The target is the bacterial transcription elongation factor GreA.

Target sequence: MENKKQILLTEEGYKKIENELEFLKTVRRKEVAERIKVAISFGDISENAEYDEAKNEQAQLEERIIKLENMLRNAVIIDESNIDASVVMIGSIVKVKDLDYDEELEYTMVGAAEADPYEFKISNESPVGKALLGRKAGDIVEVQVPDGIAKFEILDIRRQSGGTK

Starting nanobody, numbered sequentially rather than by an antibody scheme: QVQLVESGGGLVQPGGSLRLSCVDSRSTFKRADKNWYRQAPGKERELVAALQIYMPAEYADSVKGRFTISRDNAKNTVYLQMRDLKPEDTAVYYCNLRSRGDRSPAPWGQGTQVTVSS

Co-folded model of the target and the binder:
């Protein structure tokens, strides 16, 4: 039996991907098609930077759509009611001390599709995220990262509140 | 006393290369997430490349394979090596460095102009 790679998502993450896909297919696709149509109708296509840019945008858009469709097709939504606060798992909020820089950080563990560095959402597939999975508060974790070895102390683990998405 | 200084922009022919530099002499440089953004006239500022602490570099789809972000901690400098430049890469490029755990908005530098002439 062959298993395709499953993409683990929170319920919020799945909905976010659904909303983005709908927007791309119902709004962005039409905008880019119109942009191409306009560029063709008024210009010499052989020297039309707007046409070239629009075609490149179209290609990127269609690639993004295919990627999101594949994510949804292969998605497995984690059961957030079963998140065990005693160990780090996807859906955990993990307070750590970065021992190299002597600073405290709070990460939300998510799947790769939900990763967002500006929101402190780290992927379970990132070096740090992988190393934190399955660990408990009080653990000191050494992580192989691109720049060498990083050290973290896990200070606290909690689950996301179940209130809203 | 301290500010982000982008440099290395200029006028280049399509297919050409440039290396942008961003210097931040603050002691927080090593622990900051490093980002390059660009803003073309009349468009929103967009993320081009990110080099987060402990993470592999990430790139916007439009520049993957052509741009490389890197850093030199000894010189407090983050770089954006741009190759195979295209007219659509014309923009003002900004670096933005945000320390982990700092909730304050990250300051913007002046930016450096990159113009790819046909």
């Amino acid at each position: 039996m062959e298993n395709k790679k499953q993409i683990l998502l929170t319920e919020e993450g799945y909905k976010k991907i659904e909303n983005e896909l709908e927007f791309l297919k119902t709004v962005r696709r039409k905008e880019v098609a119109e942009r191409i149509k306009v560029a063709i109708s008024f210009g010499d296509i052989s020297e039309n930077a707007e046409y070239d840019e629009a075609k490149n945008e179209q290609a990127q858009l269609e690639e993004r759509i295919i990627k999101l469709e594949n994510m949804l097709r292969n998605a497995v939504i984690i059961d957030e009611s079963n998140i065990d606060a005693s160990v780090v798992m996807i859906g955990s909020i993990v307070k750590v001390k970065d021992l190299d820089y002597d600073e405290e950080l709070e990460y939300t563990m998510v799947g790769a599709a939900e990763a967002d560095p500006y929101e402190f959402k780290i992927s379970n597939e990132s070096p740090v995220g992988k190393a934190l999975l399955g660990r408990k508060a009080g653990d000191i974790v050494e992580v192989q990262v691109p720049d060498g070895i990083a050290k973290f102390e896990i200070l606290d683990i909690r689950r996301q509140s179940g209130g809203t998405k | 006393q301290v500010q982000l200084v982008e440099s290395g922009g200029g006028l280049v022919q399509p297919g050409g290369s440039l290396r942008l530099s961003c210097v931040d002499s603050r002691s927080t440089f090593k622990r900051a997430d490093k980002n390059w953004y660009r803003q073309a006239p009349g468009k929103e500022r967009e993320l081009v490349a990110a080099l987060q602490i402990y993470m592999p570099a990430e790139y916007a789809d439009s520049v993957k394979g052509r741009f490389t972000i890197s850093r030199d901690n000894a010189k407090n400098t983050v770089y954006l090596q741009m190759r195979d430049l295209k007219p659509e890469d014309t923009a003002v490029y900004y670096c933005n460095l945000r320390s982990r755990g700092d909730r304050s908005p990250a300051p913007w530098g002046q930016g450096t102009q990159v113009t790819v002439s046909s």

All structures and binding outcomes here are computed predictions, and none has been tested at the bench.

## Two arginines in CDR3

What happens when the binder takes p.Arg98Met and p.Arg100Lys together? The candidate scores below the starting design. One positive charge disappears and another moves onto a different side chain, but neither design has a reliable pose on GreA, so contacts cannot explain the drop. The starting design stays as the parent, the best design so far.

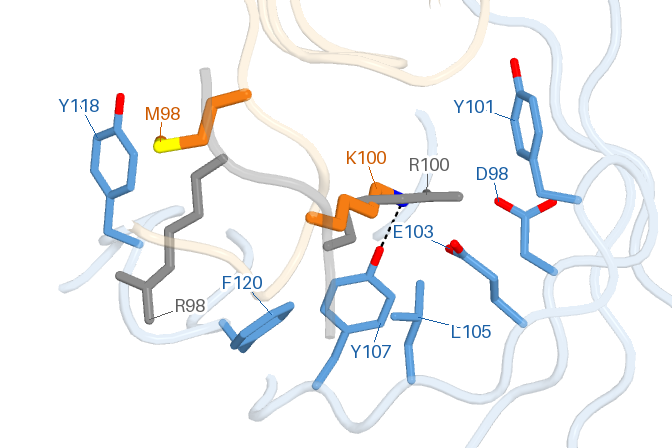
The p.Arg98Met and p.Arg100Lys mutations, with old side chains in gray, new ones in orange and target residues, including Asp98, Glu103 and Tyr118, in blue. In every panel, a dashed line is a polar contact in that particular model; a bond that most other predictions lack is treated as absent in the text.

## A charge at CDR2 position 55

How does p.Met55Glu fare? The predicted effect is about neutral. Trading a hydrophobic side chain for an acidic one is a big chemical change, yet the binder's placement is uncertain with either. The parent keeps Met55.

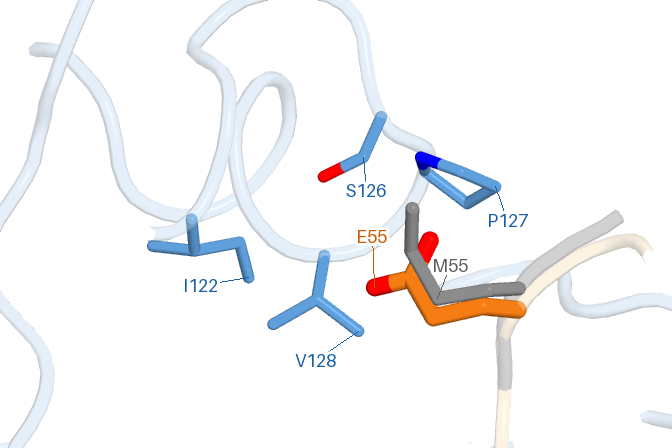
The p.Met55Glu mutation with the target's Ile122, Ser126, Pro127 and Val128.

## The basic pair in CDR1

What about p.Lys30Ser combined with p.Arg31Ile? This pair is expected to reduce affinity and is dropped. It removes two neighboring positive charges from the binder, but with no trustworthy pose and both mutations made at once, the loss cannot be traced to either.

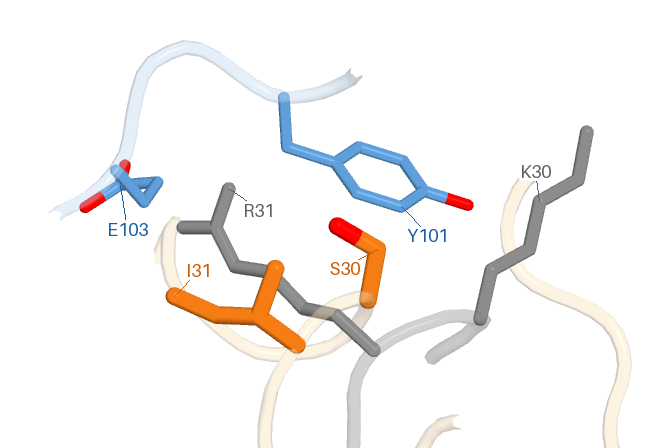
The p.Lys30Ser and p.Arg31Ile mutations with the target's Tyr101 and Glu103.

## Serine at CDR2 position 54

What does p.Tyr54Ser do? Its predicted effect is negative. Serine retains a hydroxyl but gives up the aromatic ring and most of the reach. The binding mode is still unresolved, so there is no particular contact to blame, and the binder keeps Tyr54.

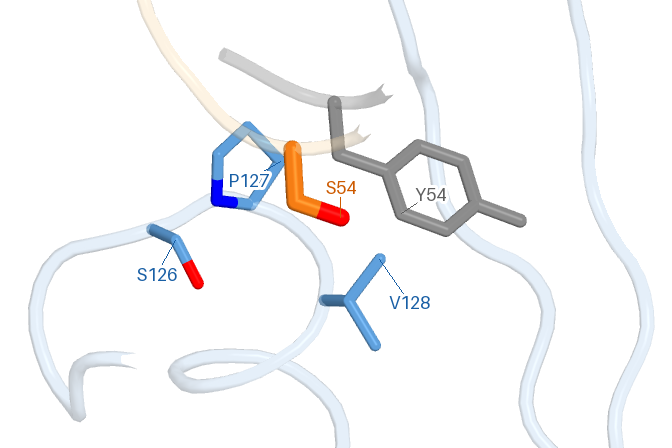
The p.Tyr54Ser mutation with the target's Ser126, Pro127 and Val128, the old binder overlaid on the new pose.

## Leucine at CDR2 position 52

How does p.Gln52Leu compare? It is expected to enhance affinity, and the candidate becomes the parent. There is now a credible pose, in which the binder's Leu52 rests against Pro117 and Tyr118 in a target loop. Their rings offer a largely nonpolar surface, which probably suits leucine better than the polar amide of glutamine.

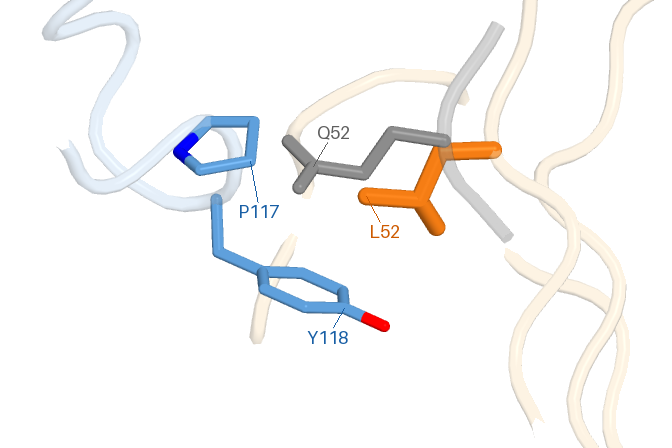
The p.Gln52Leu mutation with the target's Pro117 and Tyr118.

## A ring at CDR1 position 31

What follows from p.Arg31Phe? The candidate scores below the parent and is set aside. Phenylalanine lies against the target's Tyr101, just as arginine does, while the binder's Tyr54 loses its own contact with that residue. The new ring seems to add little and may disturb the packing around it.

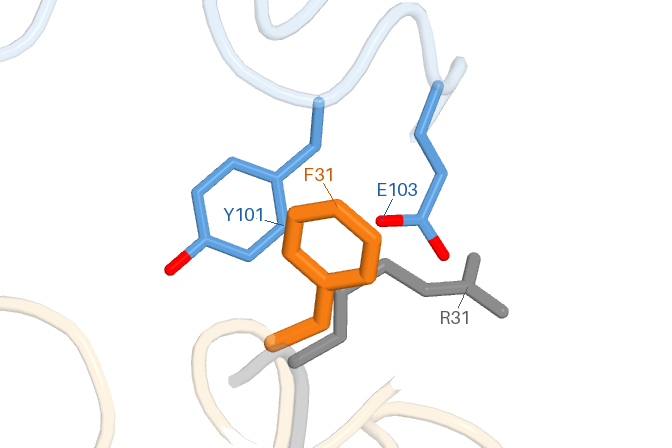
The p.Arg31Phe mutation with the target's Tyr101 and Glu103.

## The proline in CDR2

What is the effect of p.Pro56Leu? It is expected to reduce affinity sharply. The binder's Pro56 only grazes the target's Pro146, yet with leucine the complex no longer has a dependable pose. So light a contact hardly explains the loss. More likely, proline's restricted backbone holds CDR2 in a useful shape, and it stays.

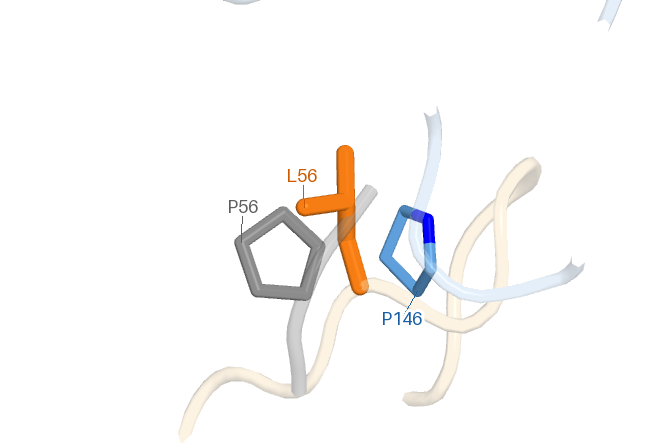
The p.Pro56Leu mutation with the target's Pro146, the variant overlaid on the parent's pose.

## The glycine in CDR3

Where does p.Gly101Ser land? It scores above the parent and is carried forward. The binder's Gly101 merely brushes the target's Phe120, whereas serine sits against the target's Glu103 and hydrogen bonds to it. The binder's Arg98 also gains contact with the target's Tyr118. A small hydroxyl is a natural partner for a carboxylate, and replacing glycine may steady the loop as well.

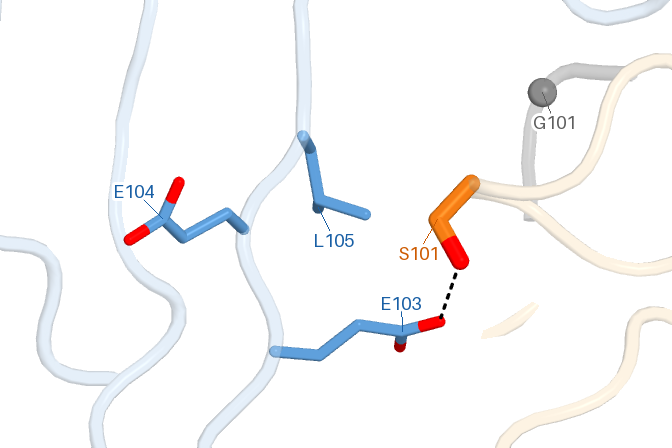
The p.Gly101Ser mutation with the target's Glu103, Glu104 and Leu105, the old binder overlaid on the new pose.

## Arginine at CDR3 position 99

What comes of p.Ser99Arg? The predicted effect is strongly negative, so Ser99 remains. Serine makes only glancing contact with the target's Glu103 and Phe120, and arginine forms a salt bridge with that glutamate. However, the binder's Arg31 loses the salt bridge it has to Glu103 in the parent, and its Arg98 comes off the target's Tyr118. The larger side chain appears to displace existing interactions in making its own.

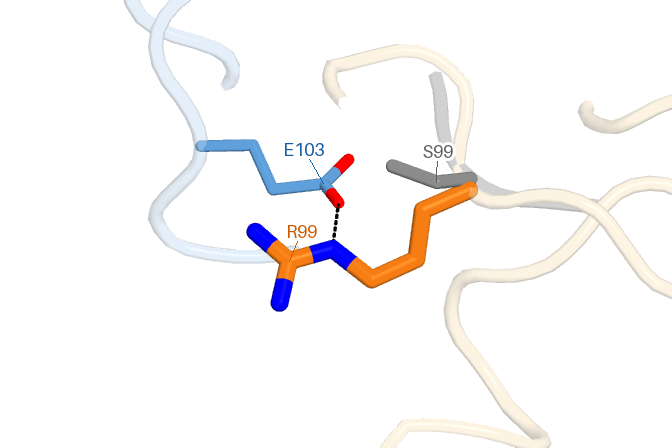
The p.Ser99Arg mutation with the target's Glu103.

## Neighbors in CDR2

How do p.Tyr54His and p.Met55Phe perform together? The predicted effect is positive, and both enter the parent.

Like the tyrosine it replaces, His54 hydrogen bonds to the target's Asp98 and nestles against Val145, Ala150 and Phe152. It gives up packing on the target's Asp98 and Tyr101 but adds hydrogen bonds to Asp147, including one involving backbone. A compact ring with polar nitrogens plausibly suits this hydrophobic patch edged with acids.

Next door, Met55 only skims the target's Pro146, while Phe55 settles among the target's Tyr107, Pro117, Ile122 and Val128, a good setting for a nonpolar ring.

The rest of the binder adjusts too. Framework residues Tyr37 and Leu47 gain a hydrogen bond and packing, respectively, with the target's Tyr118, and Pro56 closes in on the target's Pro146. Meanwhile the binder's Asn35 loses its hydrogen bond to Tyr118, and its Arg71 loses a salt bridge to Asp147. Neither mutation is tested alone, so the credit belongs to the pair.

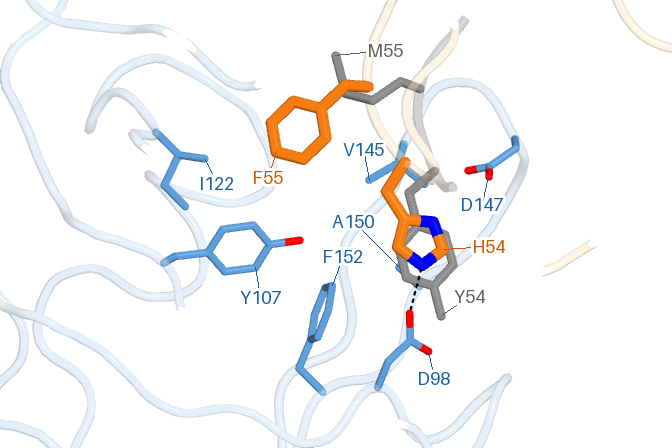
The p.Tyr54His and p.Met55Phe mutations with the target's Asp98, Tyr107, Ile122, Val145, Asp147, Ala150 and Phe152.

## Histidine at CDR2 position 53

What does p.Ile53His bring? The candidate scores level with the parent, which keeps Ile53. Both side chains lean on the target's Tyr101, and histidine adds a hydrogen bond to it. The binder's Ala50 picks up the target's Tyr118 and its Arg103 bonds to the backbone of the target's Glu119, but its Arg100 slips off the target's Leu105. The gains and losses may simply cancel.

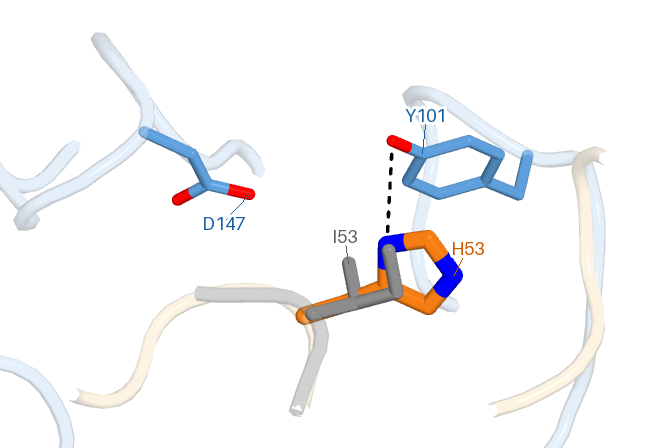
The p.Ile53His mutation with the target's Tyr101 and Asp147.

## CDR1 position 31 revisited

How does p.Arg31Phe do in the current parent? Once again it is expected to reduce affinity, and Arg31 stays. Here the arginine lies against the target's Tyr101 and Glu103 and forms a salt bridge with the latter. Phenylalanine keeps only the Tyr101 contact. In CDR3, Arg100 also leaves the target's Phe120, and Arg103 loses its hydrogen bond to the backbone of the target's Glu106. Arginine likely fits because it can serve both an aromatic and an acidic neighbor.

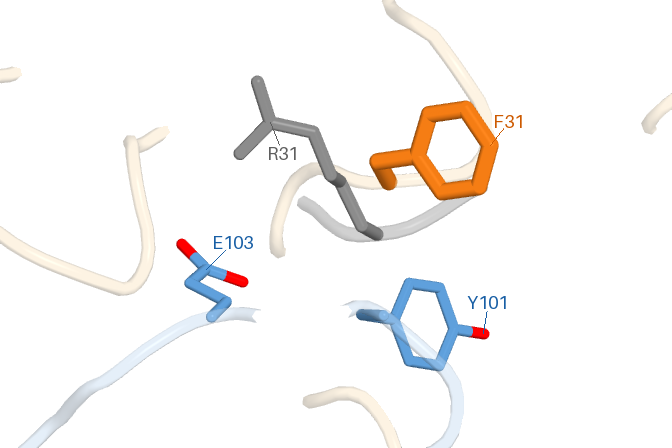
The p.Arg31Phe mutation in the current parent, with the target's Tyr101 and Glu103.

## Methionine at CDR3 position 100

What happens with p.Arg100Met? The predicted effect is negative, and the mutation is not kept. The binder's Arg100 forms salt bridges with the target's Asp98 and Glu103 while lying along Leu105 and Phe120. Methionine holds on to Leu105 alone, and a new contact between the binder's His54 and the target's Tyr101 does not compensate. Length without charge appears insufficient between these acids.

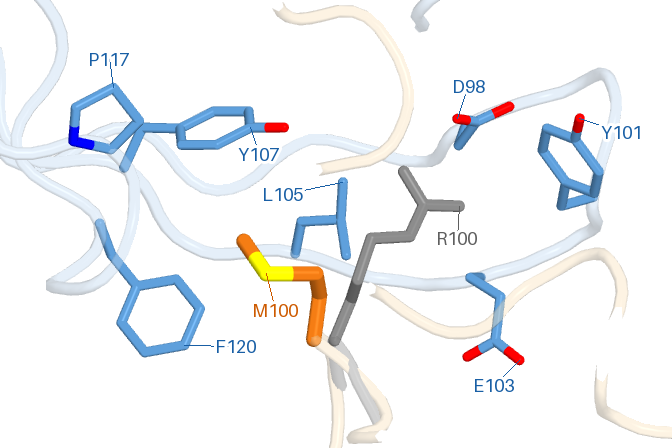
The p.Arg100Met mutation with target residues including Asp98, Glu103, Leu105 and Phe120.

## Threonine at CDR3 position 99

How much does p.Ser99Thr matter? The candidate scores far below the parent and is discarded. Either residue makes only a faint contact with the target's Glu103, though with threonine the binder's Arg31 stops packing against that glutamate. The contacts explain little of so large a drop. Since arginine also fares badly here, the position may have no room for anything bigger than serine.

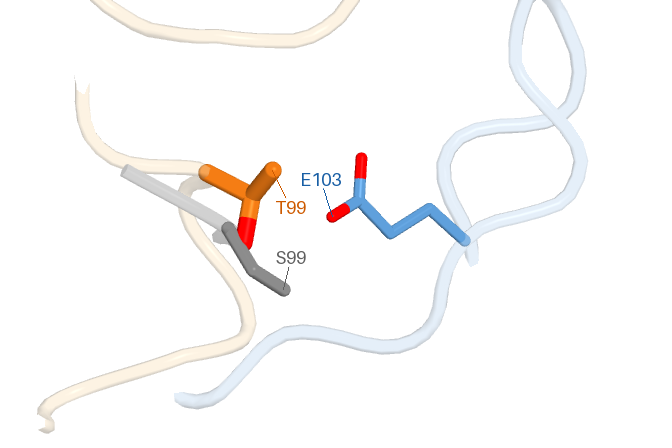
The p.Ser99Thr mutation with the target's Glu103.

## The proline at CDR3 position 105

What does the binder make of p.Pro105Leu? The mutation is expected to enhance affinity and joins the parent. Neither proline nor leucine keeps up any contact with GreA, so the interface offers no direct explanation. Releasing proline's backbone constraint might let CDR3 sit more comfortably, but that is conjecture.

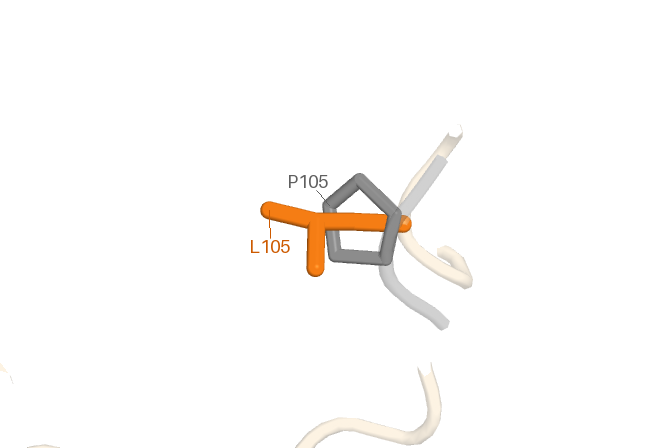
The p.Pro105Leu mutation, with no target residue close enough to be drawn.

## Neighbors in CDR3

How does p.Arg100Val work alongside p.Ser101Tyr? The predicted effect is heavily negative, and neither is kept. Valine still touches the target's Phe120 but gives up Leu105 and the salt bridges to Asp98 and Glu103. Tyrosine simply lies against the target's Glu103, as serine does in this parent. Farther away, the binder's Tyr37 loses its hydrogen bond to Tyr118, and its Phe55 pulls back from the target's Tyr107 and Val128. The lost charge probably contributes, as with methionine, but tyrosine's bulk may share the blame.

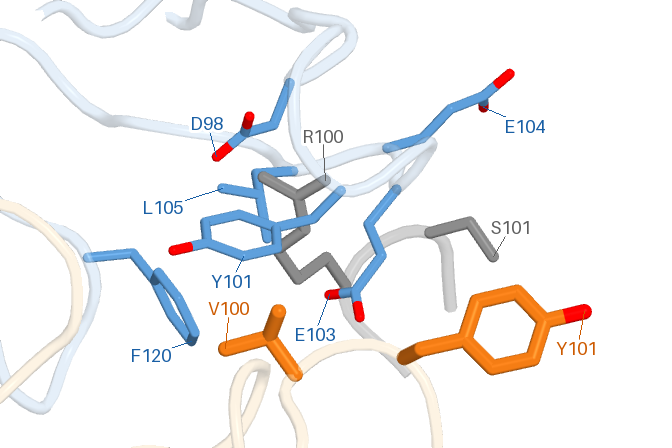
The p.Arg100Val and p.Ser101Tyr mutations with target residues including Asp98, Glu103, Leu105 and Phe120.

## Tryptophan at CDR3 position 98

What is the result of p.Arg98Trp? A large loss of affinity is predicted, so Arg98 stays. The arginine packs against the target's Tyr118 and Phe120 and hydrogen bonds to the Tyr118 backbone. Tryptophan retains only the packing on Tyr118. The binder's Glu58 also moves away from the target's Pro117 and from a potentially repulsive approach to Asp116. Even with that relief, a rigid ring seems a poor substitute for a flexible side chain that can reach the backbone.

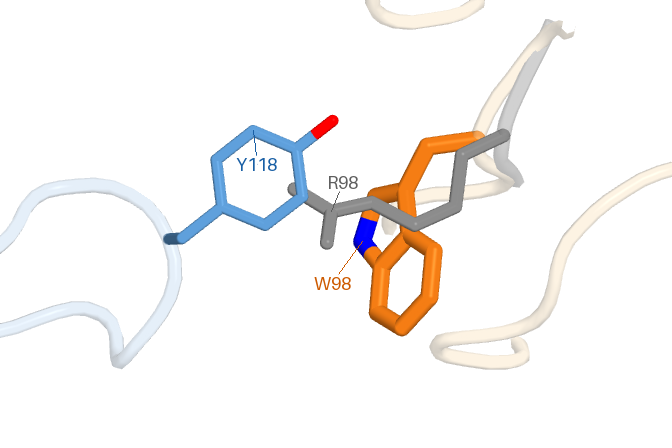
The p.Arg98Trp mutation with the target's Tyr118, the old binder overlaid on the new pose.

## What GreA asks of a binder

The best design carries p.Gln52Leu, p.Tyr54His, p.Met55Phe, p.Gly101Ser and p.Pro105Leu. It scores far above the starting nanobody and has a confidently predicted interface.

Final sequence: QVQLVESGGGLVQPGGSLRLSCVDSRSTFKRADKNWYRQAPGKERELVAALLIHFPAEYADSVKGRFTISRDNAKNTVYLQMRDLKPEDTAVYYCNLRSRSDRSLAPWGQGTQVTVSS

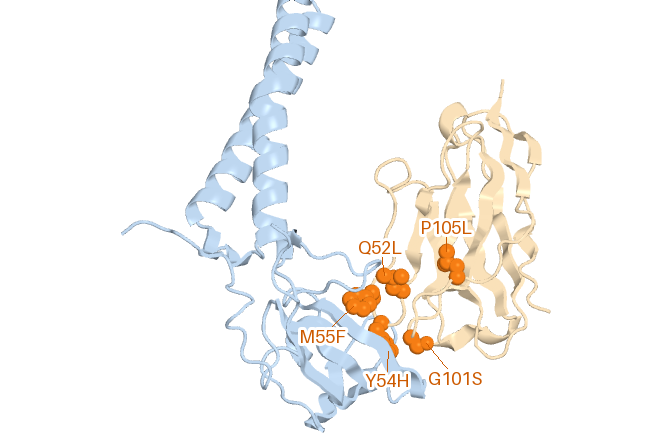
The final complex, with the target in pale blue, the binder in pale orange and side chains that differ from the start as orange spheres.

The predictions favor a largely hydrophobic CDR2. Leu52 covers the target's Pro117 and Tyr118, with the binder's Asn35, Tyr37 and Leu47 also gathered around that tyrosine. His54 and Phe55 are favored as a pair, placing a polar ring by the target's Asp98 and Asp147 and a nonpolar one by its Tyr107, Ile122 and Val128. Position 53 accepts isoleucine or histidine.

They also favor arginine at binder positions 31, 98 and 100, where it combines packing on the target's aromatic rings with salt bridges to Asp98 and Glu103 or a hydrogen bond to the Tyr118 backbone. Serine is preferred to glycine at binder position 101, and leucine to proline at 105, the latter for no visible reason.

The changes to avoid, by these predictions, are swapping those arginines for hydrophobic residues, enlarging the binder's Ser99 and replacing its Pro56 with leucine. The last two residues make only modest contact with GreA, yet changing them brings some of the steepest predicted losses.